# Reading a minibinder interface on a YybH family protein

A phenylalanine on a helix of the target offered a broad aromatic face to the binder, and a proline-rich loop ran nearby. The target was a YybH family protein from Rhodobacterales, possibly a single domain of it, and the binder was a 93-residue minibinder. All structures and effects described here were computed, and none was confirmed by experiment.

Target sequence: MKLMTTLATAFLLSPLASFADGHQAELEAELLAFNDRFNAYAEAHDVDGIVSLYGEESLWIAPKTPPAPAPVLARQTFSFLVANEGSISHTVDHLTISDDGTQAVMIGDAIVLVEKAGLDFTGTYLFVLEKEGDTWEIVADMFNQHVEE

Starting binder: MKLKYLTIAKEEMKELLEKFLEKYKDNEGVQFYLDNLWAMAENLDDDEDYILEPYFIEQLVKAILKLNPEDKEETLEALADIFASIYEAFKKN

Predicted starting complex, target first:
Amino acid sequence: MKLMTTLATAFLLSPLASFADGHQAELEAELLAFNDRFNAYAEAHDVDGIVSLYGEESLWIAPKTPPAPAPVLARQTFSFLVANEGSISHTVDHLTISDDGTQAVMIGDAIVLVEKAGLDFTGTYLFVLEKEGDTWEIVADMFNQHVEE
Amino acid sequence: MKLKYLTIAKEEMKELLEKFLEKYKDNEGVQFYLDNLWAMAENLDDDEDYILEPYFIEQLVKAILKLNPEDKEETLEALADIFASIYEAFKKN
């Protein structure tokens, strides 16, 4: 009979689960606010704001290409959006936070419309984020494009 | 870790784009393509190199061919000419 193992598991989970839920909720709110800042910078066509969200050594991982420096590629890509009055917005569909609260994975839709270039699609973005002091930064940005029908 | 990507100096990229903007001034699709590469390069810091991103180039080419269906062969020949020159410049870096 594994009764003692079951009882020990329940004892360990109850108070720790309560503390983890509260801290988890605070971290989720920070990361949702991070996403709100991304969308606000994108809507304002604030290229410097967008680039500021990326860590200095962060990686840009586009389909079929090797990783490259994300701060430069974010600037290049958002300069294209600005030049064409295009838009991008991110949803947050999945969010996973490390036990120590220093890393996160954020996944959602990237909704892209650049009518002047005939671009109207949805893709999936994946951010790996790290918390540096009081702020979150992107350390890897990987994405794809959904198949059009 | 060593990253495998291709770069060109910002000013060299802009010089190439100016050359081709004049050469293909009568091709609206090619002008649109070059104007977008210009915007991407122009906003770089002076000490940053332009990074070749093949996925983005593929999306731009698809858009241009969709927007200019009647002139596809002429447009593709122009894009091939531009690509050849840009690729040669990367090998110089």

That phenylalanine, the target's F80, initially met the binder's N36, M40, F56 and L60. The binder's loop between its second and third helices lay along the target's V72, L73, R75 and Q76, while its N-terminus reached the proline-rich loop. Each step mutated the parent sequence, meaning the best design up to that point.

## 1. E53F

E53F was predicted to destabilize the complex, and the parent sequence was kept. The binder's loop glutamate had rested against the target's L73. Phenylalanine kept that contact and reached W60 and A62, while the binder's D45 gained a salt bridge to the target's R75. An aromatic ring seems a natural partner for such nonpolar neighbors, so the contacts alone did not explain the decline.

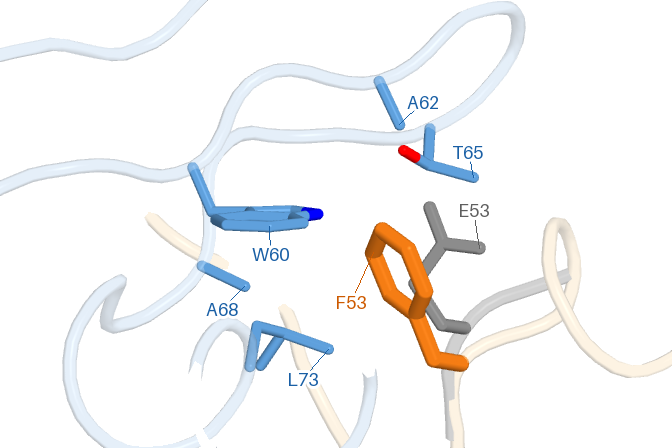
Close-up of E53F with the target's W60, A62, T65, A68 and L73, showing the old side chain in gray, the new one in orange and target residues in blue. Throughout, dashed lines are the polar contacts of just the one model drawn; the text goes by what most predictions agree on, which may be fewer bonds.

## 2. L3K, F32L, Y50L and L67E

Versus the parent sequence, the variant with L3K, F32L, Y50L and L67E was predicted to bind worse, and it was dropped. Near the N-terminus, lysine lost leucine's hold on the target's L59. In the second helix, L32 only grazed the target's K116, where phenylalanine had covered K116 and A117. Loop residue L50 scarcely reached the target's Q76, and E67 in the third helix met G118 instead of A117. Thinner nonpolar packing was a plausible cause, though no single mutation could be blamed.

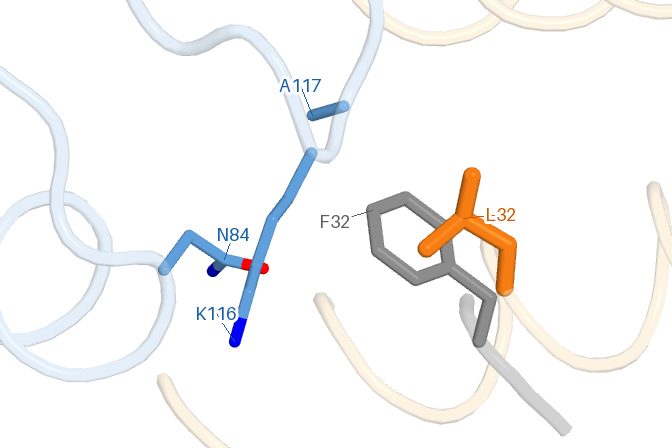
Close-up of F32L with the target's N84, K116 and A117.

## 3. K4P, F32Y, D49S and I51L

In the prediction, the variant with K4P, F32Y, D49S and I51L looked like a far worse binder than the parent sequence, and it was discarded. It could not be placed reliably on the target, so its contacts were unknown.

In the parent sequence, K4 had touched the target's P66, F32 had covered K116 and A117, and D49 had brushed V72 and Q76. The binder's I51 had nestled among P69, V72 and L73, with a backbone hydrogen bond to Q76. Leucine branches differently and may have fitted that spot poorly, but the other mutations could also have been responsible.

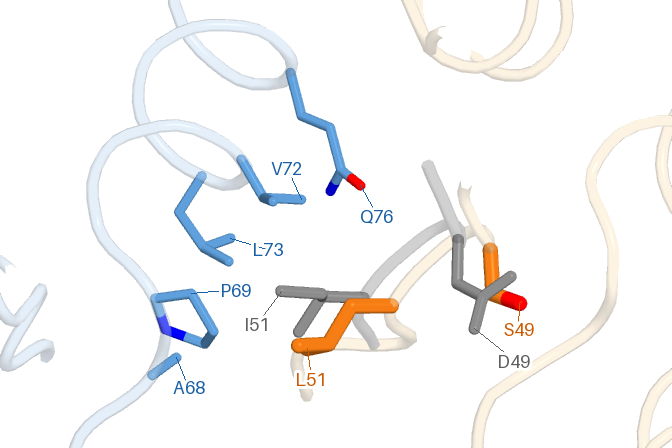
Close-up of I51L and D49S with the target's A68, P69, V72, L73 and Q76.

## 4. L3D, E53Y and Y87E

With L3D, E53Y and Y87E, the binder was expected to grip the target more loosely, so the parent sequence stayed. Aspartate at position 3 gave up the target's L59, and position 87 in the fourth helix made no lasting contact in either form. Y53 spread across the target's W60, A62, T65, A68 and L73, hydrogen bonding to T65 and the A62 backbone. As in step 1, a ring here added contacts without a predicted benefit, although this time the loss of L3 clouded the interpretation.

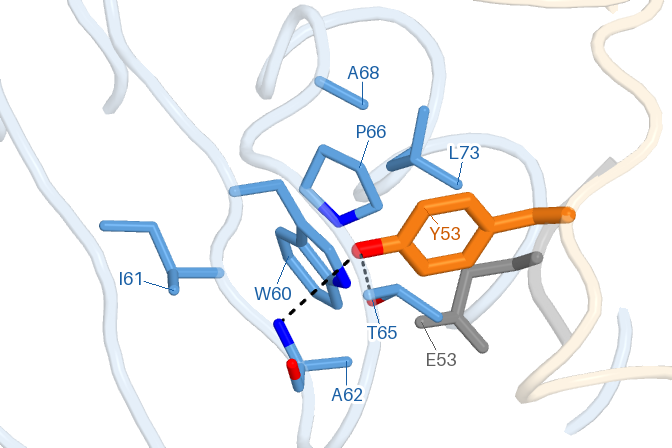
Close-up of E53Y with the target's W60, I61, A62, T65, P66, A68 and L73.

## 5. E48Q

By the model's reckoning, the E48Q variant was a stronger binder, and it became the parent sequence. The loop glutamate had formed a salt bridge with the target's R75, whereas glutamine lay against V72. The binder's E53 also gained a hydrogen bond to the target's T65, although the contact from F32 to K116 and the hydrogen bond from N43 to S79 were lost.

Exposed salt bridges often contribute little, because water already solvates both charges well. A neutral side chain may have settled more easily beside the valine and let the loop adjust.

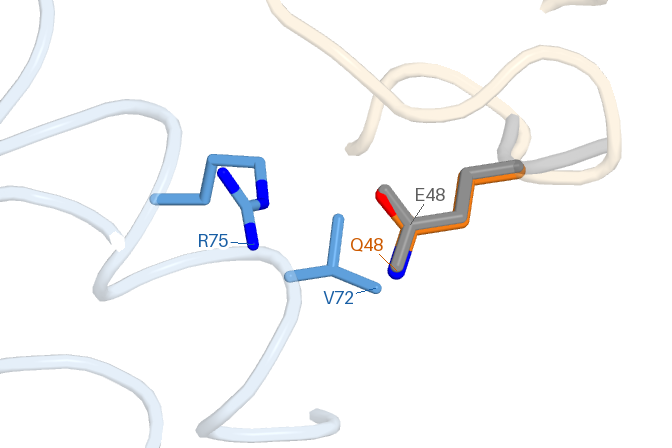
Close-up of E48Q with the target's V72 and R75.

## 6. N43G, Y50F, K72E and E73K

Relative to the parent sequence, N43G, Y50F, K72E and E73K together strengthened the predicted association, and all were carried forward. At the end of the second helix, glycine only skimmed the target's R75 and S79, where asparagine had leaned on S79. F50 retained tyrosine's contact with the target's Q76, suggesting that the hydroxyl was dispensable. The charge swaps in the fourth helix lay away from the interface.

Elsewhere, the binder's M1 settled onto the target's L59, P67 and A68, while Y5 left P69. That new packing may have helped, but it could not be traced to one mutation.

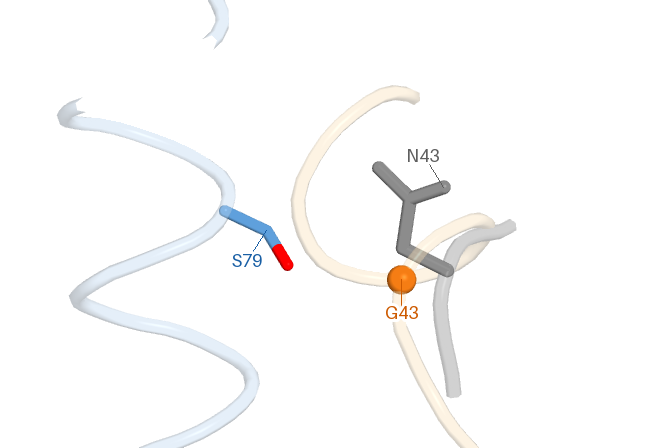
Close-up of N43G with the target's S79.

## 7. G43D, D45P and T75V

The combination of G43D, D45P and T75V was computed to destabilize the complex and was not kept. D43 formed a salt bridge to the target's R75 and a hydrogen bond to S79. However, the binder's loop residue D45 had already been paired with R75, and proline gave that up. V75, in the binder's fourth helix, stayed clear of the target, and M1 lost its contacts. The salt bridge had merely moved, possibly at a cost to the loop's shape, since glycine and proline allow very different backbone angles.

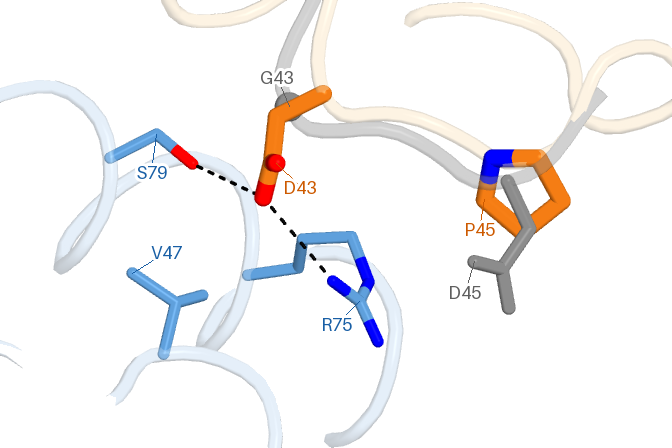
Close-up of G43D and D45P with the target's V47, R75 and S79.

## 8. F56H

Versus the parent sequence, F56H was predicted to bind worse, and phenylalanine was retained. From the third helix, F56 had pressed against the target's F80. Histidine exchanged that contact for a hydrogen bond to the target's T77. Because this mutation stood alone, the lesson was fairly clean: a smaller, polar ring apparently could not replace nonpolar packing against F80, even with a hydrogen bond in return.

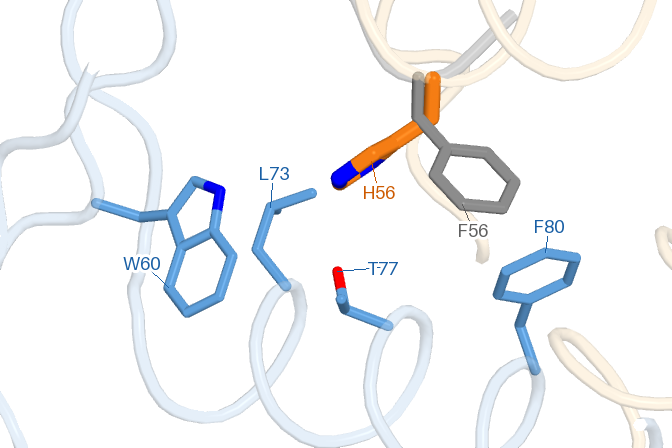
Close-up of F56H with the target's W60, L73, T77 and F80.

## 9. K4V, Y5W, F32Y and L44W

The modelled variant with K4V, Y5W, F32Y and L44W looked like a far worse binder than the parent sequence and was set aside. V4 lost the target's P66. The binder's Y5 had hydrogen bonded to the target's T65 and the P66 backbone, whereas tryptophan only rested on P66 and A68. Y32 met K116 instead of A117, and loop residue W44 hardly reached Q76, where leucine had lain against R75 and Q76. The binder's M1 also let go. Larger side chains may have spoiled the fit in several places at once.

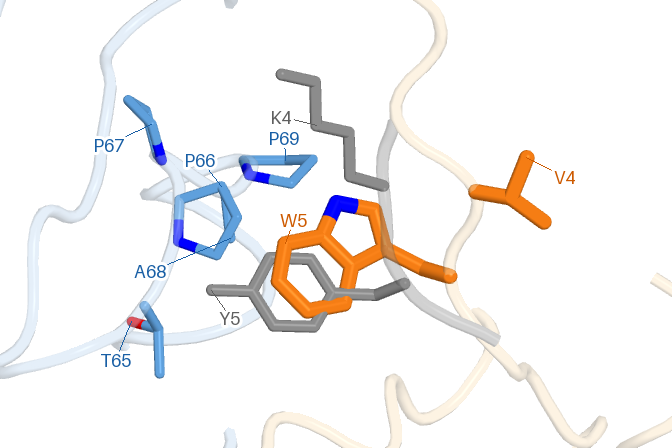
Close-up of Y5W and K4V with the target's T65, P66, P67, A68 and P69.

## 10. E53I

Once E53I was made, the binder was expected to grip the target far more loosely, and the parent sequence was kept. Glutamate had touched the target's L73 while hydrogen bonding to T65. The isoleucine variant yielded no trustworthy binding arrangement. Taken with phenylalanine and tyrosine, this suggested that the position suited a slender, flexible, polar side chain better than a bulky or branched one.

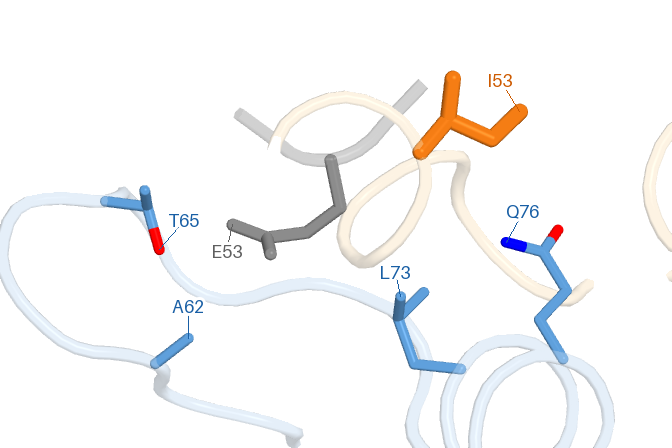
Close-up of E53I, with the variant laid onto the earlier design's pose, beside the target's A62, T65, L73 and Q76.

## 11. M40D, D49H and A63I

By the model's reckoning, the variant with M40D, D49H and A63I was a far weaker binder, and it went no further. In the second helix, M40 had spanned the target's Q76 and F80, but aspartate reached only Q76. H49 remained at the margin near the target's V72. I63, in the third helix, added L119 to the existing A117 contact, while M1 detached. Putting a short, charged side chain beside F80 was a likely liability, though it was not tested alone.

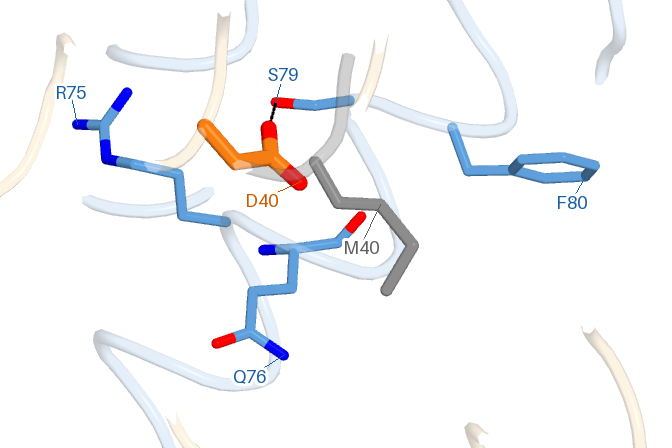
Close-up of M40D with the target's R75, Q76, S79 and F80.

## 12. F50M

Relative to the parent sequence, F50M did not appreciably alter the predicted association, so F50 stayed. Methionine only brushed the target's Q76, which the ring had covered. The binder's F32 regained the target's K116, and its K66 lost a hydrogen bond to the G118 backbone. Either these shifts balanced out or close packing at position 50 mattered little.

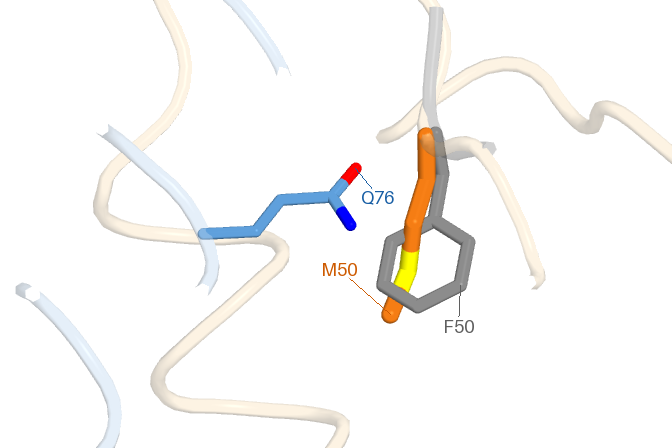
Close-up of F50M with the target's Q76.

## 13. N36S, A63S and N68Y

Together, N36S, A63S and N68Y were predicted to stabilize the complex, giving a new parent sequence. In the second helix, S36 stayed against the target's F80 but lacked asparagine's hydrogen bond to N84. S63 hydrogen bonded to the backbone of the target's A117, which alanine had simply touched. Loop position 68 made no persistent contact before or after.

The binder's F32 now reached the target's N84 and its L60 met F80, while K66 lost its bond to G118. The smaller residue at 36 may have let its neighbors close in, and S63 may have added an anchor, but their contributions were not separated.

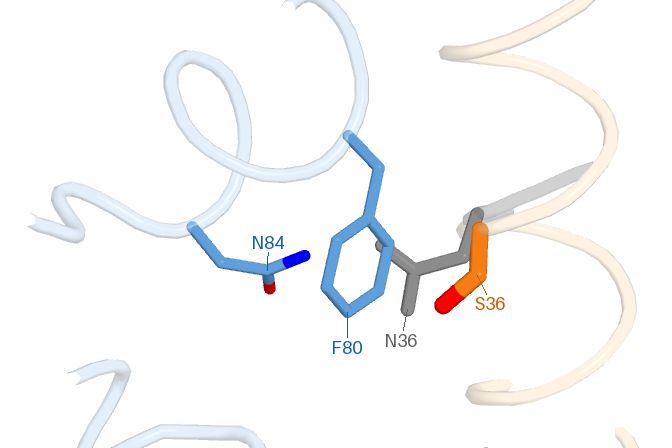
Close-up of N36S with the target's F80 and N84.

## 14. Y5F, Q48E, F50L and L67N

Versus the parent sequence, the variant with Y5F, Q48E, F50L and L67N was predicted to bind worse and was rejected. F5 lay along the target's P66, P67 and A68 without tyrosine's hydrogen bonds. E48 only grazed the target's V72 and R75, and the salt bridge from the binder's D45 to R75 disappeared. L50 eased away from Q76, as did N67 from A117 and G118. Step 5 had already favored glutamine at 48, so that reversal probably contributed.

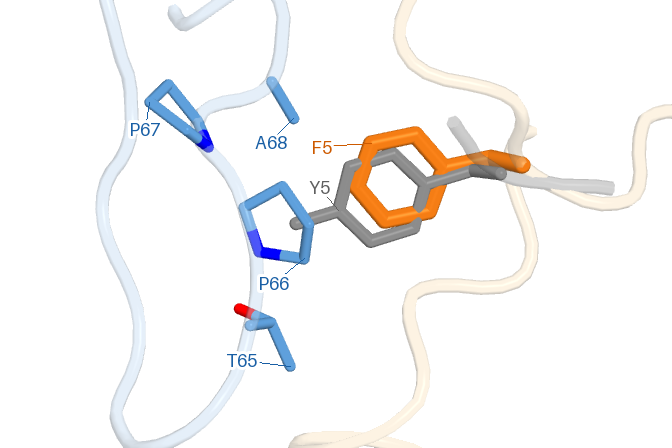
Close-up of Y5F with the target's T65, P66, P67 and A68.

## 15. Y5F, Y55E, S63Y and L67M

In the prediction, the variant with Y5F, Y55E, S63Y and L67M looked like a worse binder, and the parent sequence stood. F5 again lacked the hydrogen bonds, lying on the target's P67, A68 and P69. In the third helix, Y55 had fitted against the target's A62, P63 and F143 and hydrogen bonded to Q145, whereas glutamate reached only K64. The binder's E58 lost its salt bridge to that lysine.

Y63 hydrogen bonded to the target's K116 backbone and covered A117 and G118, which M67 no longer held. Losing the well-seated Y55 was a plausible cause, though not an isolated one.

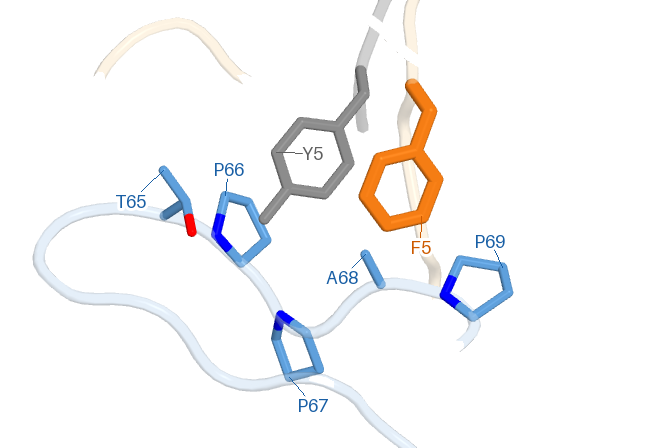
Close-up of Y5F with the target's T65, P66, P67, A68 and P69.

## The resulting design

The best design came from step 13 and carried N36S, N43G, E48Q, Y50F, A63S, N68Y, K72E and E73K. Its interface was modelled with confidence, and it was predicted to bind far better than the starting binder.

Final binder: MKLKYLTIAKEEMKELLEKFLEKYKDNEGVQFYLDSLWAMAEGLDDDQDFILEPYFIEQLVKSILKLYPEDEKETLEALADIFASIYEAFKKN

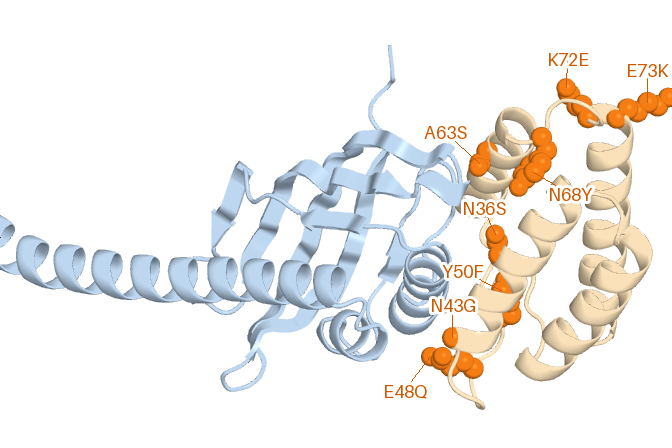
The whole final complex, with the target in pale blue, the binder in pale orange and side chains that differ from the start as orange spheres.

## What the predictions favored for this target

The clearest preferences came from single mutations. The predictions favored a nonpolar ring at binder position 56 against the target's F80, glutamate at 53 between T65 and L73, and neutral glutamine at 48 beside V72. Position 50 tolerated either phenylalanine or methionine.

Grouped mutations gave more tentative support to the binder's tyrosines: Y5, which hydrogen bonded to the target's proline-rich loop, and Y55, which bridged A62, P63, F143 and Q145. They also pointed toward keeping the binder's L3, F32, M40, L44, I51 and L67 for nonpolar packing, D45 to pair with the target's R75, and small serines at 36 and 63.

The changes to avoid were bulky or branched residues at 53, histidine at 56, and probably charges in place of nonpolar contacts. Extra contacts alone were a poor guide, and the predictions favored side chains that preserved the packing around F80 and the hydrogen bonds to the proline-rich loop.